The target is an Arm DNA-binding domain-containing protein from Gammaproteobacteria, and the sequence here may be just one domain of it. The binder, a nanobody, sits on a largely hydrophobic site made of a strand, the end of a helix and the loops that follow them.

Target sequence: MAITDAWLRATQGKPYKGKPEVTHRDGLGVRVSPKGKITWIYRVIYLSKPIKMKLGEYPAMKMRDALRERDKKAELVMLGVDPRVGVNLS

Starting nanobody: QVQLQESGGGLVQPGGSLRLSCAASGRISDDDVMSWFRQAPGKEREFVAVARWGGGKKFYADSVQGRFTVSRDDAKNTVYLQMNSLKPEDTAVYYCAILEPGKYGVRVKYWGQGTQVTVSS

Predicted structure:
Amino acid sequence: MAITDAWLRATQGKPYKGKPEVTHRDGLGVRVSPKGKITWIYRVIYLSKPIKMKLGEYPAMKMRDALRERDKKAELVMLGVDPRVGVNLS
Amino acid sequence: QVQLQESGGGLVQPGGSLRLSCAASGRISDDDVMSWFRQAPGKEREFVAVARWGGGKKFYADSVQGRFTVSRDDAKNTVYLQMNSLKPEDTAVYYCAILEPGKYGVRVKYWGQGTQVTVSS
């Protein structure tokens, strides 16, 4: 089932017995704790290996923000930059 | 098939400089990326630097920002890594790679053989 704003609001901060990770699309998804803590996760192939990284936490980071962060990380990955560490422009 | 050959490594004192080269033998796709990585003993291979085509943006790992400069000579299919103000923590085997961007991320098309850089006091 795709992640919706309604589902995020209904899930946040409440006891949770569903799957600990729920996929949205394009490598974006969430990890949900038993107490309803929601963490945005990005999964991507980096240097031929699957990796997973935290983008932020809901509700401070909402769906629009998570999609924006995913896009930024995806651009770095395509250049061979490790999206999990800091980078600098020159 | 493409082969990558790094050169320019060696033993240097802290604060010293080295210039690495990576030459590709064979054709490289215009969409492929040439990047520098390094691997210290007991650690995973990590990103160091990349330069985009046509005087585009350059990207550096935070650990080397301000000390390393990447450049390309597209006519020679060669990338360079100028390493200044070297520190013992820069000790590693340095690799260049050709990366293939794709729908789901990036894959390594070719790894170089590596060149050892040792920074010792």

The strand covers target Val44 to Tyr46 and leads into Leu47 and Ser48, while the helix ends with Leu76 to Leu79 and continues through Gly80 and Val81 toward the tail. Numbering is sequential along each chain, with no antibody scheme applied. Every structure and effect below comes from a structure prediction model, not from binding measurements. Each mutant is compared with the parent sequence, meaning the best design up to that point.

## Mutant 1: V33I/L99A

With V33I/L99A, predicted binding is sharply reduced. In the parent sequence, Val33 in CDR1 rests against target Leu79, and Leu99 in CDR3 covers target Leu47 and Gly80. The mutant has no reliable placement. Trimming leucine to alanine could leave a hydrophobic gap, though the bulkier Ile33 may also contribute.

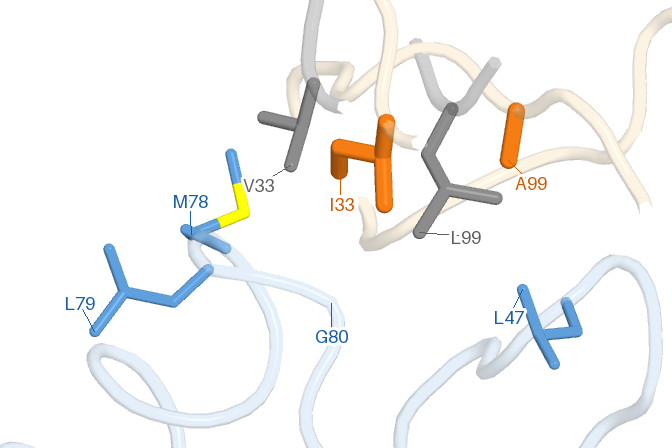
V33I/L99A near target Leu47, Met78, Leu79 and Gly80, with old side chains gray, new ones orange and target residues blue. In every panel, a dashed line is a polar contact in that particular model; the text counts only contacts that most of the models share.

## Mutant 2: G105A/R107K

G105A/R107K is computed to be very unfavorable. Both CDR3 residues originally just graze the target. Ala105 now leans on target Ile45, while Lys107 finds no lasting partner. New contacts appear with target Met78 and Asp26, but others with Leu79, Gly80 and Ser90 disappear, suggesting that the nanobody shifts.

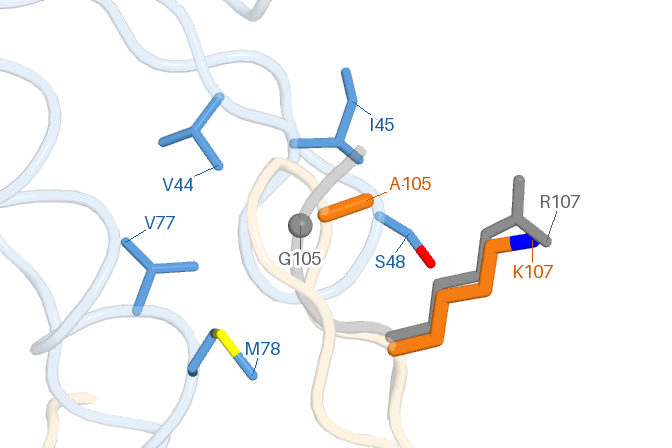
G105A/R107K beside target Val44, Ile45, Ser48, Val77 and Met78.

## Mutant 3: P101N/V108I

Computed binding goes down steeply for P101N/V108I. Both CDR3 positions keep their target partners, Met78 for Asn101 and Leu47 and Ser48 for Ile108. Binder Lys57 even gains a salt bridge to target Glu75. The contacts don't explain the drop, although losing proline could loosen the loop.

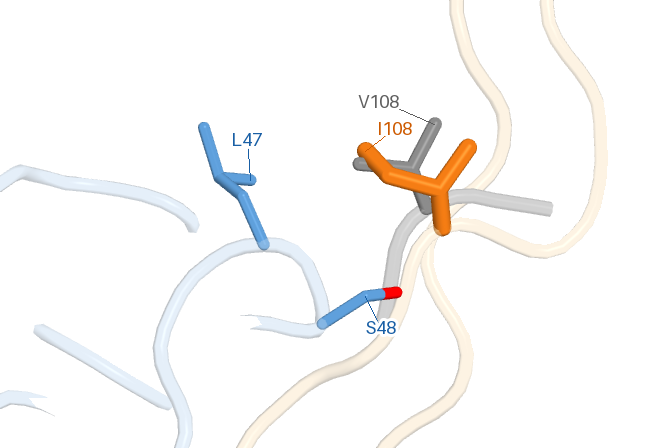
V108I next to target Leu47 and Ser48.

## Mutant 4: K57Q/L99F

K57Q/L99F is expected to reduce affinity greatly, and the complex cannot be modelled with confidence. Lys57 in CDR2 only brushes target Leu89, whereas binder Leu99 lies against target Leu47 and Gly80. A rigid ring may fit that space poorly, but the swaps aren't tested separately.

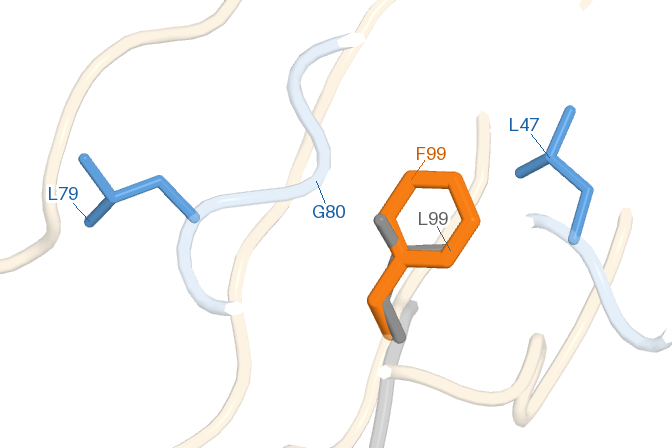
L99F among target Leu47, Leu79 and Gly80.

## Mutant 5: K103S/V106Q

Predicted binding is heavily reduced by K103S/V106Q. CDR3 position 103 is marginal before and after. Gln106 keeps valine's backbone hydrogen bonds to target Ile45, Leu47 and Ser48 and adds a bond to the Met78 backbone, but loses contact with Tyr46. A long polar side chain may be a poor match for this greasy spot between strand and helix.

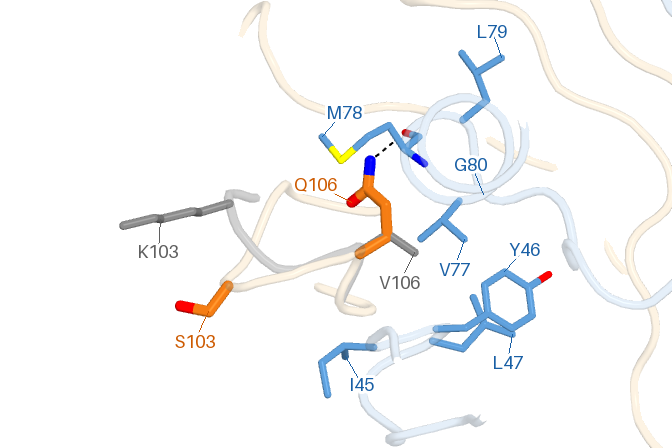
K103S/V106Q with target Ile45 to Leu47 and Val77 to Gly80.

## Mutant 6: S35M/K58E

S35M/K58E sends computed binding far down and leaves the binding mode uncertain. In the parent sequence, Ser35 in CDR1 hydrogen-bonds to the backbone of target Leu79, and Lys58 in CDR2 pairs backbone to backbone with target Ser90. Methionine is larger and lacks the hydroxyl, while glutamate reverses a charge, so either could be responsible.

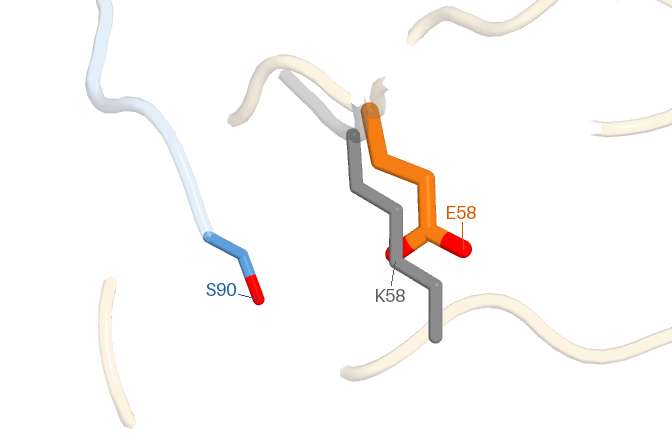
K58E near target Ser90, with the mutant laid onto the parent's pose.

## Mutant 7: K58S/F59T

For K58S/F59T, predicted binding is essentially unchanged. Ser58 keeps the bond to target Ser90, which needs only main-chain atoms. Its CDR2 neighbor Thr59 gives up phenylalanine's reach to target Leu76 and Leu79, keeps Val81 and Leu89, and adds Val87. Framework Tyr60 loses touch with target Ser90. This edge seems forgiving, but the parent sequence stays.

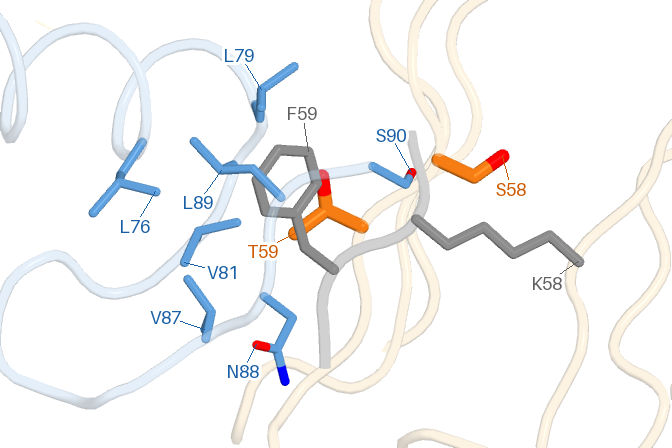
K58S/F59T facing target Leu76, Leu79, Val81 and Val87 to Ser90.

## Mutant 8: Y104Q/V106T

Y104Q/V106T is computed to be roughly neutral and is not kept. Gln104 in CDR3 holds the same backbone bond to target Ile45 as tyrosine. Thr106 retains its backbone bonds and its contact with target Val77, loses Tyr46, and adds a hydrogen bond to the Val77 backbone. Threonine's valine-like shape may explain the tolerance, hinting that compactness matters more here than polarity.

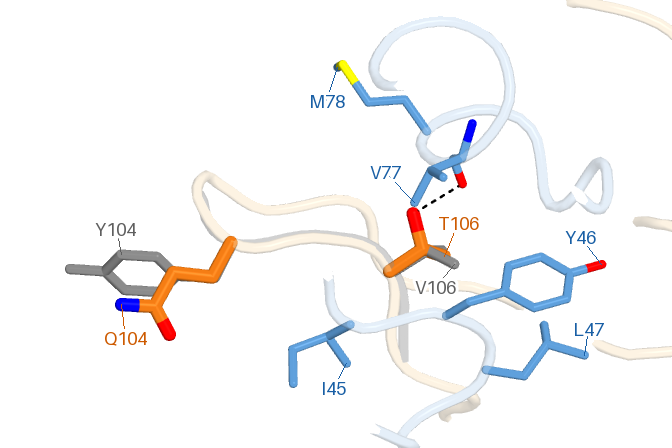
Y104Q/V106T alongside target Ile45, Tyr46, Leu47, Val77 and Met78.

## Mutant 9: R52V/Y104Q

Predicted binding is improved with R52V/Y104Q. Val52 in CDR2 meets target Leu79 as arginine did, and Gln104 preserves the backbone bond to target Ile45. With the partners unchanged, one plausible reading is that a small hydrocarbon suits Leu79 better than a long charged chain, though neither swap is tested alone. Both enter the parent sequence.

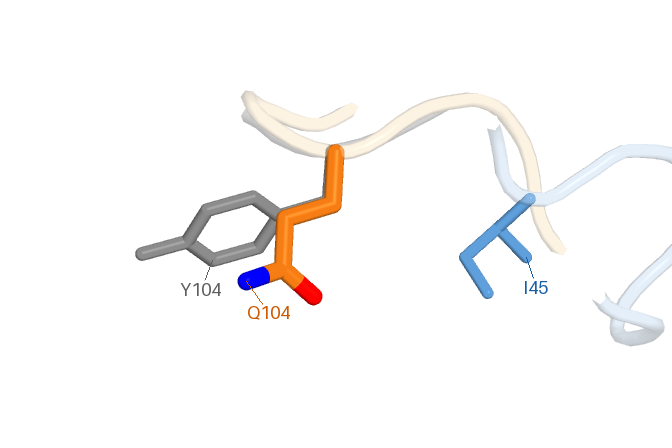
Y104Q beside target Ile45.

## Mutant 10: V33I/G105S

V33I/G105S is expected to reduce affinity substantially. Ile33 still contacts target Leu79, and Ser105, like glycine, only skims the strand and helix. However, binder Gln104 loses its backbone bond to target Ile45 and meets Ala74, while binder Val106 gains target Gly80. The loop may need glycine's flexibility to line up with the strand.

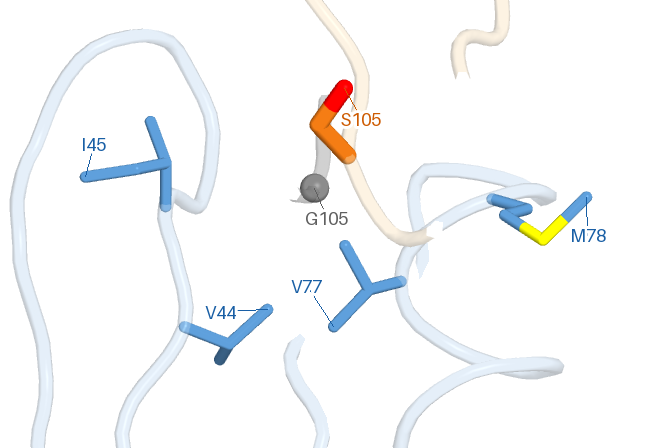
G105S between target Val44, Ile45, Val77 and Met78.

## Mutant 11: K58R/F59M

Computed binding holds about level with K58R/F59M. Arg58 maintains the backbone bond to target Ser90. Met59, a flexible hydrophobic stand-in for the ring, covers target Leu76, Val81 and Leu89 but not Leu79. This stretch of CDR2 again looks tolerant, and the parent sequence is retained.

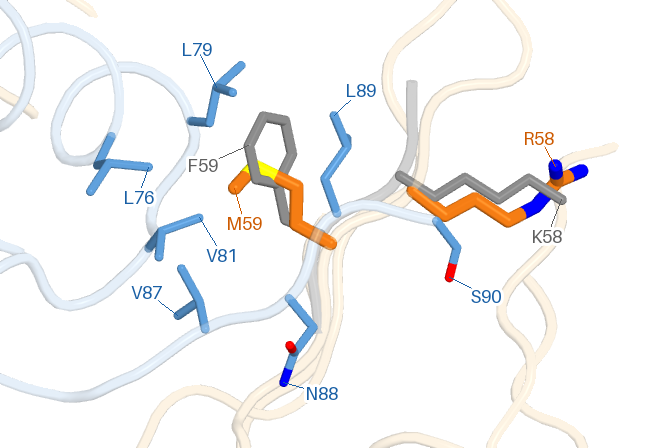
K58R/F59M against target Leu76, Leu79, Val81 and Val87 to Ser90.

## Mutant 12: P101E/G105N

P101E/G105N is computed to be strongly unfavorable, with no dependable model of the complex. The parent's Pro101 sits against target Met78, and its Gly105 lies close to both strand and helix. Proline and glycine have distinctive backbone preferences, so replacing both may reshape CDR3, besides putting a charge near a hydrophobic methionine.

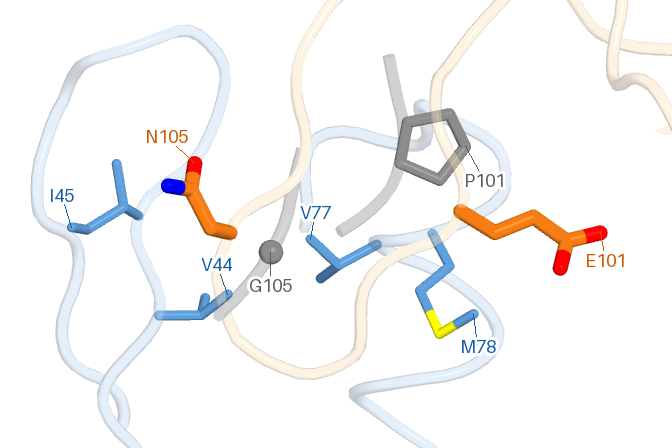
P101E/G105N near target Val44, Ile45, Val77 and Met78.

## Mutant 13: V106K/R107K

Predicted binding is greatly reduced for V106K/R107K. In the parent sequence, Val106 nestles among target Tyr46, Leu47, Val77 and Met78, and Arg107 touches target Ser48. The mutant has no settled position. Burying lysine at 106 would probably be costly, although R107K also appeared in an earlier unfavorable pair.

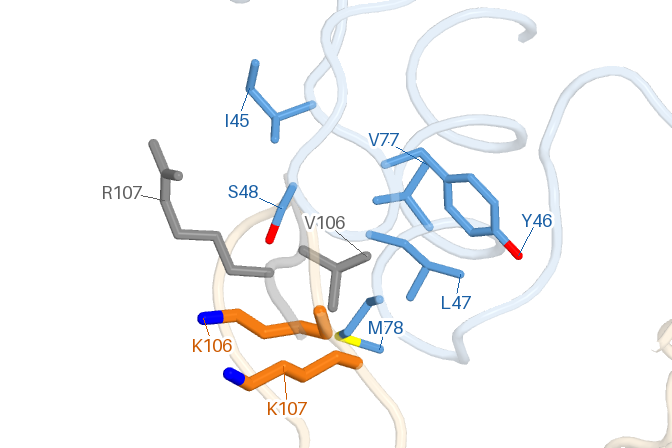
V106K/R107K with target Ile45 to Ser48, Val77 and Met78.

## Mutant 14: K58S/V106W

With K58S/V106W, computed binding goes down a long way, and no trustworthy arrangement emerges. Binder position 58 normally bonds to target Ser90 through its backbone, and serine managed that in mutant 7. Suspicion therefore falls on Trp106, which is hydrophobic but probably too large for valine's niche.

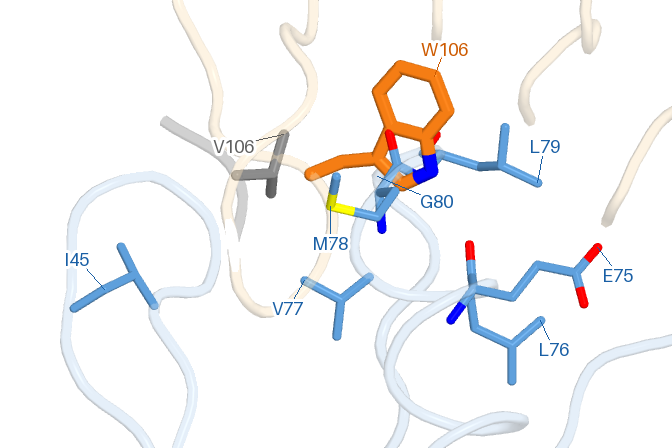
V106W near target Ile45 and Glu75 to Gly80, with the mutant superimposed on the parent's pose.

## Mutant 15: V50K/L99A

V50K/L99A is expected to reduce affinity severely. Val50 in CDR2 lightly touches target Leu79 and Val81 in the parent sequence, while binder Leu99 contacts target Leu47. The mutant can't be placed reliably. It brings a charge toward a hydrophobic patch and removes nonpolar bulk nearby, and either might be enough.

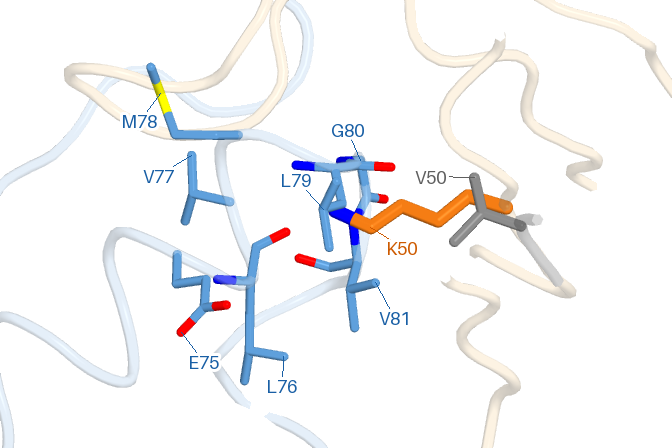
V50K by target Glu75 to Val81, with the mutant laid onto the parent's pose.

## Mutant 16: L99Y/P101L

For L99Y/P101L, predicted binding is markedly reduced and the docking becomes doubtful. The original CDR3 residues meet target Leu47 and Met78, respectively. Both replacements offer ample nonpolar surface, so the trouble may lie in their shape or in the lost rigidity of proline.

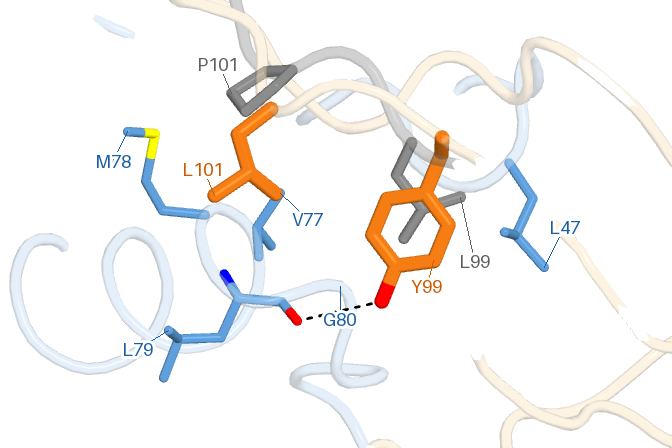
L99Y/P101L around target Leu47 and Val77 to Gly80.

## Mutant 17: G102V/R107Y

G102V/R107Y is expected to enhance affinity. Val102 in CDR3 only grazes target Met78, as glycine did. Tyr107 keeps arginine's contact with target Ser48 and adds Ile45, plausibly by laying its ring against that hydrophobic side chain. Valine might also restrict the loop's motion, so the credit can't be divided. Both swaps join the parent sequence.

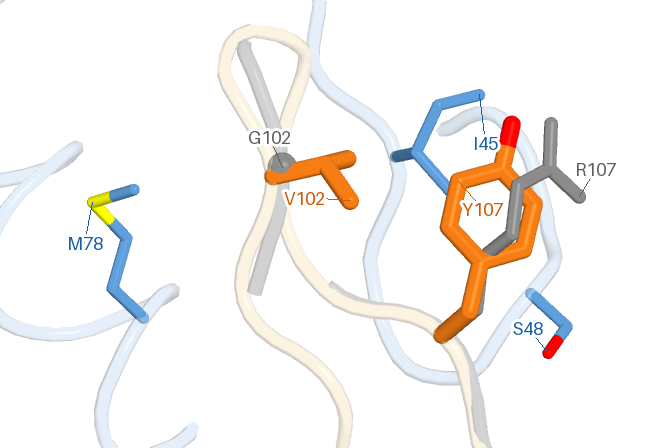
G102V/R107Y next to target Ile45, Ser48 and Met78.

## Mutant 18: V33P/Y107W

Computed binding goes down sharply with V33P/Y107W. Trp107 reaches the same target residues as tyrosine, Ile45 and Ser48. Pro33, however, makes only faint contact with target Leu79, while binder Val52 loses Leu79 and binder Phe59 loses target Leu76. Proline may distort CDR1 and loosen the grip on the helix, though tryptophan can't be cleared.

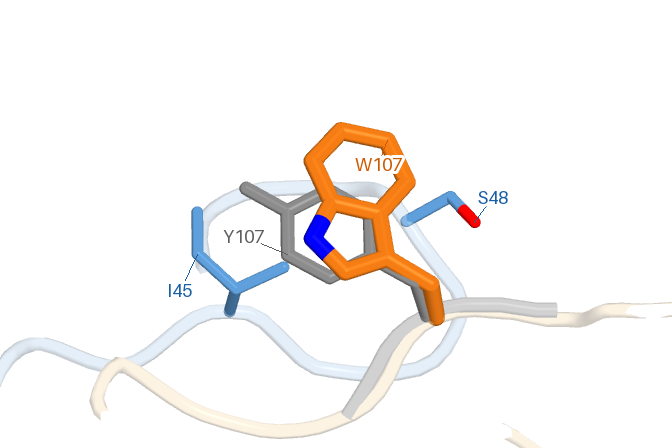
Y107W beside target Ile45 and Ser48.

## Mutant 19: S35K/L99Y

S35K/L99Y is computed to be highly unfavorable and yields no credible binding mode. In the current parent sequence, Ser35 just brushes target Leu79 and Leu99 rests on target Leu47. A long charged chain and a large ring could both crowd this hydrophobic area.

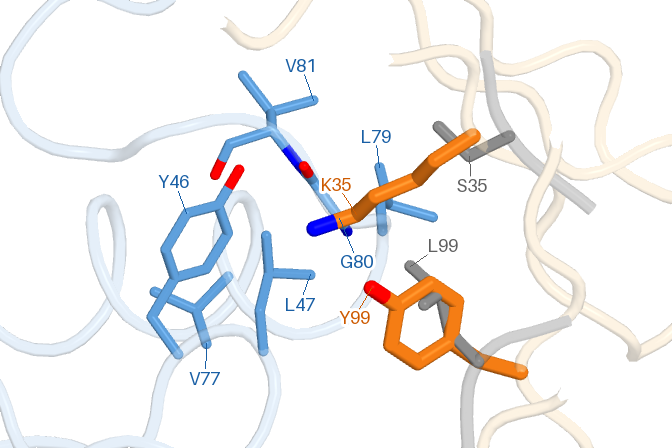
S35K/L99Y near target Tyr46, Leu47, Val77 and Leu79 to Val81, with the mutant superimposed on the parent's pose.

## The resulting design

The best design is mutant 17, carrying R52V/G102V/Y104Q/R107Y. Its predicted binding is greatly improved over the starting nanobody, and its interface is modelled with confidence.

Final nanobody: QVQLQESGGGLVQPGGSLRLSCAASGRISDDDVMSWFRQAPGKEREFVAVAVWGGGKKFYADSVQGRFTVSRDDAKNTVYLQMNSLKPEDTAVYYCAILEPVKQGVYVKYWGQGTQVTVSS

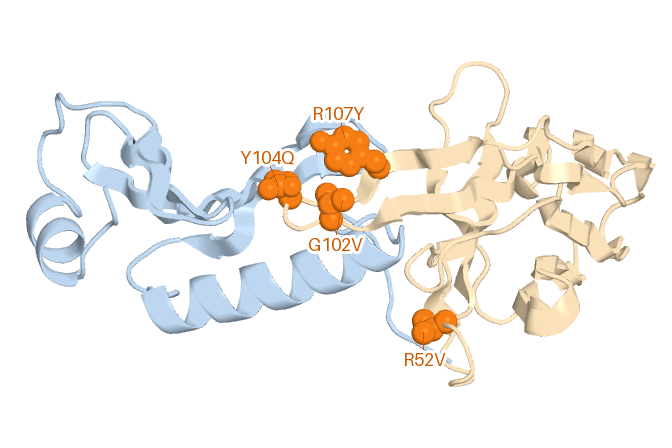
The whole final complex, with the target pale blue, the binder pale orange and side chains that differ from the start as orange spheres.

## What this target wants

The predictions favor a CDR3 that runs along the target strand, with binder positions 104, 106 and 108 making backbone hydrogen bonds to target Ile45, Leu47 and Ser48. Position 106 needs a compact side chain: valine or threonine is accommodated, whereas mutants with glutamine, lysine or tryptophan fare badly. Glutamine serves at 104, and tyrosine at 107 adds contact with target Ile45.

Around that pairing, the models favor close hydrophobic packing. Binder Phe37, Leu99 and Val108 surround target Leu47, binder Val33 and Val52 cover target Leu79, and framework Phe47 lies over target Gly80 and Val81. Binder positions 58 and 59 allow more variety.

Keeping binder Leu99, Pro101 and Gly105 looks safest, since every mutant replacing one has much lower predicted binding, as do those changing Val33 or Ser35. Those swaps all come in pairs, so individual blame remains an inference. Overall, the predictions argue against charges or oversized side chains in the hydrophobic center, and against swaps likely to bend CDR3 away from the strand.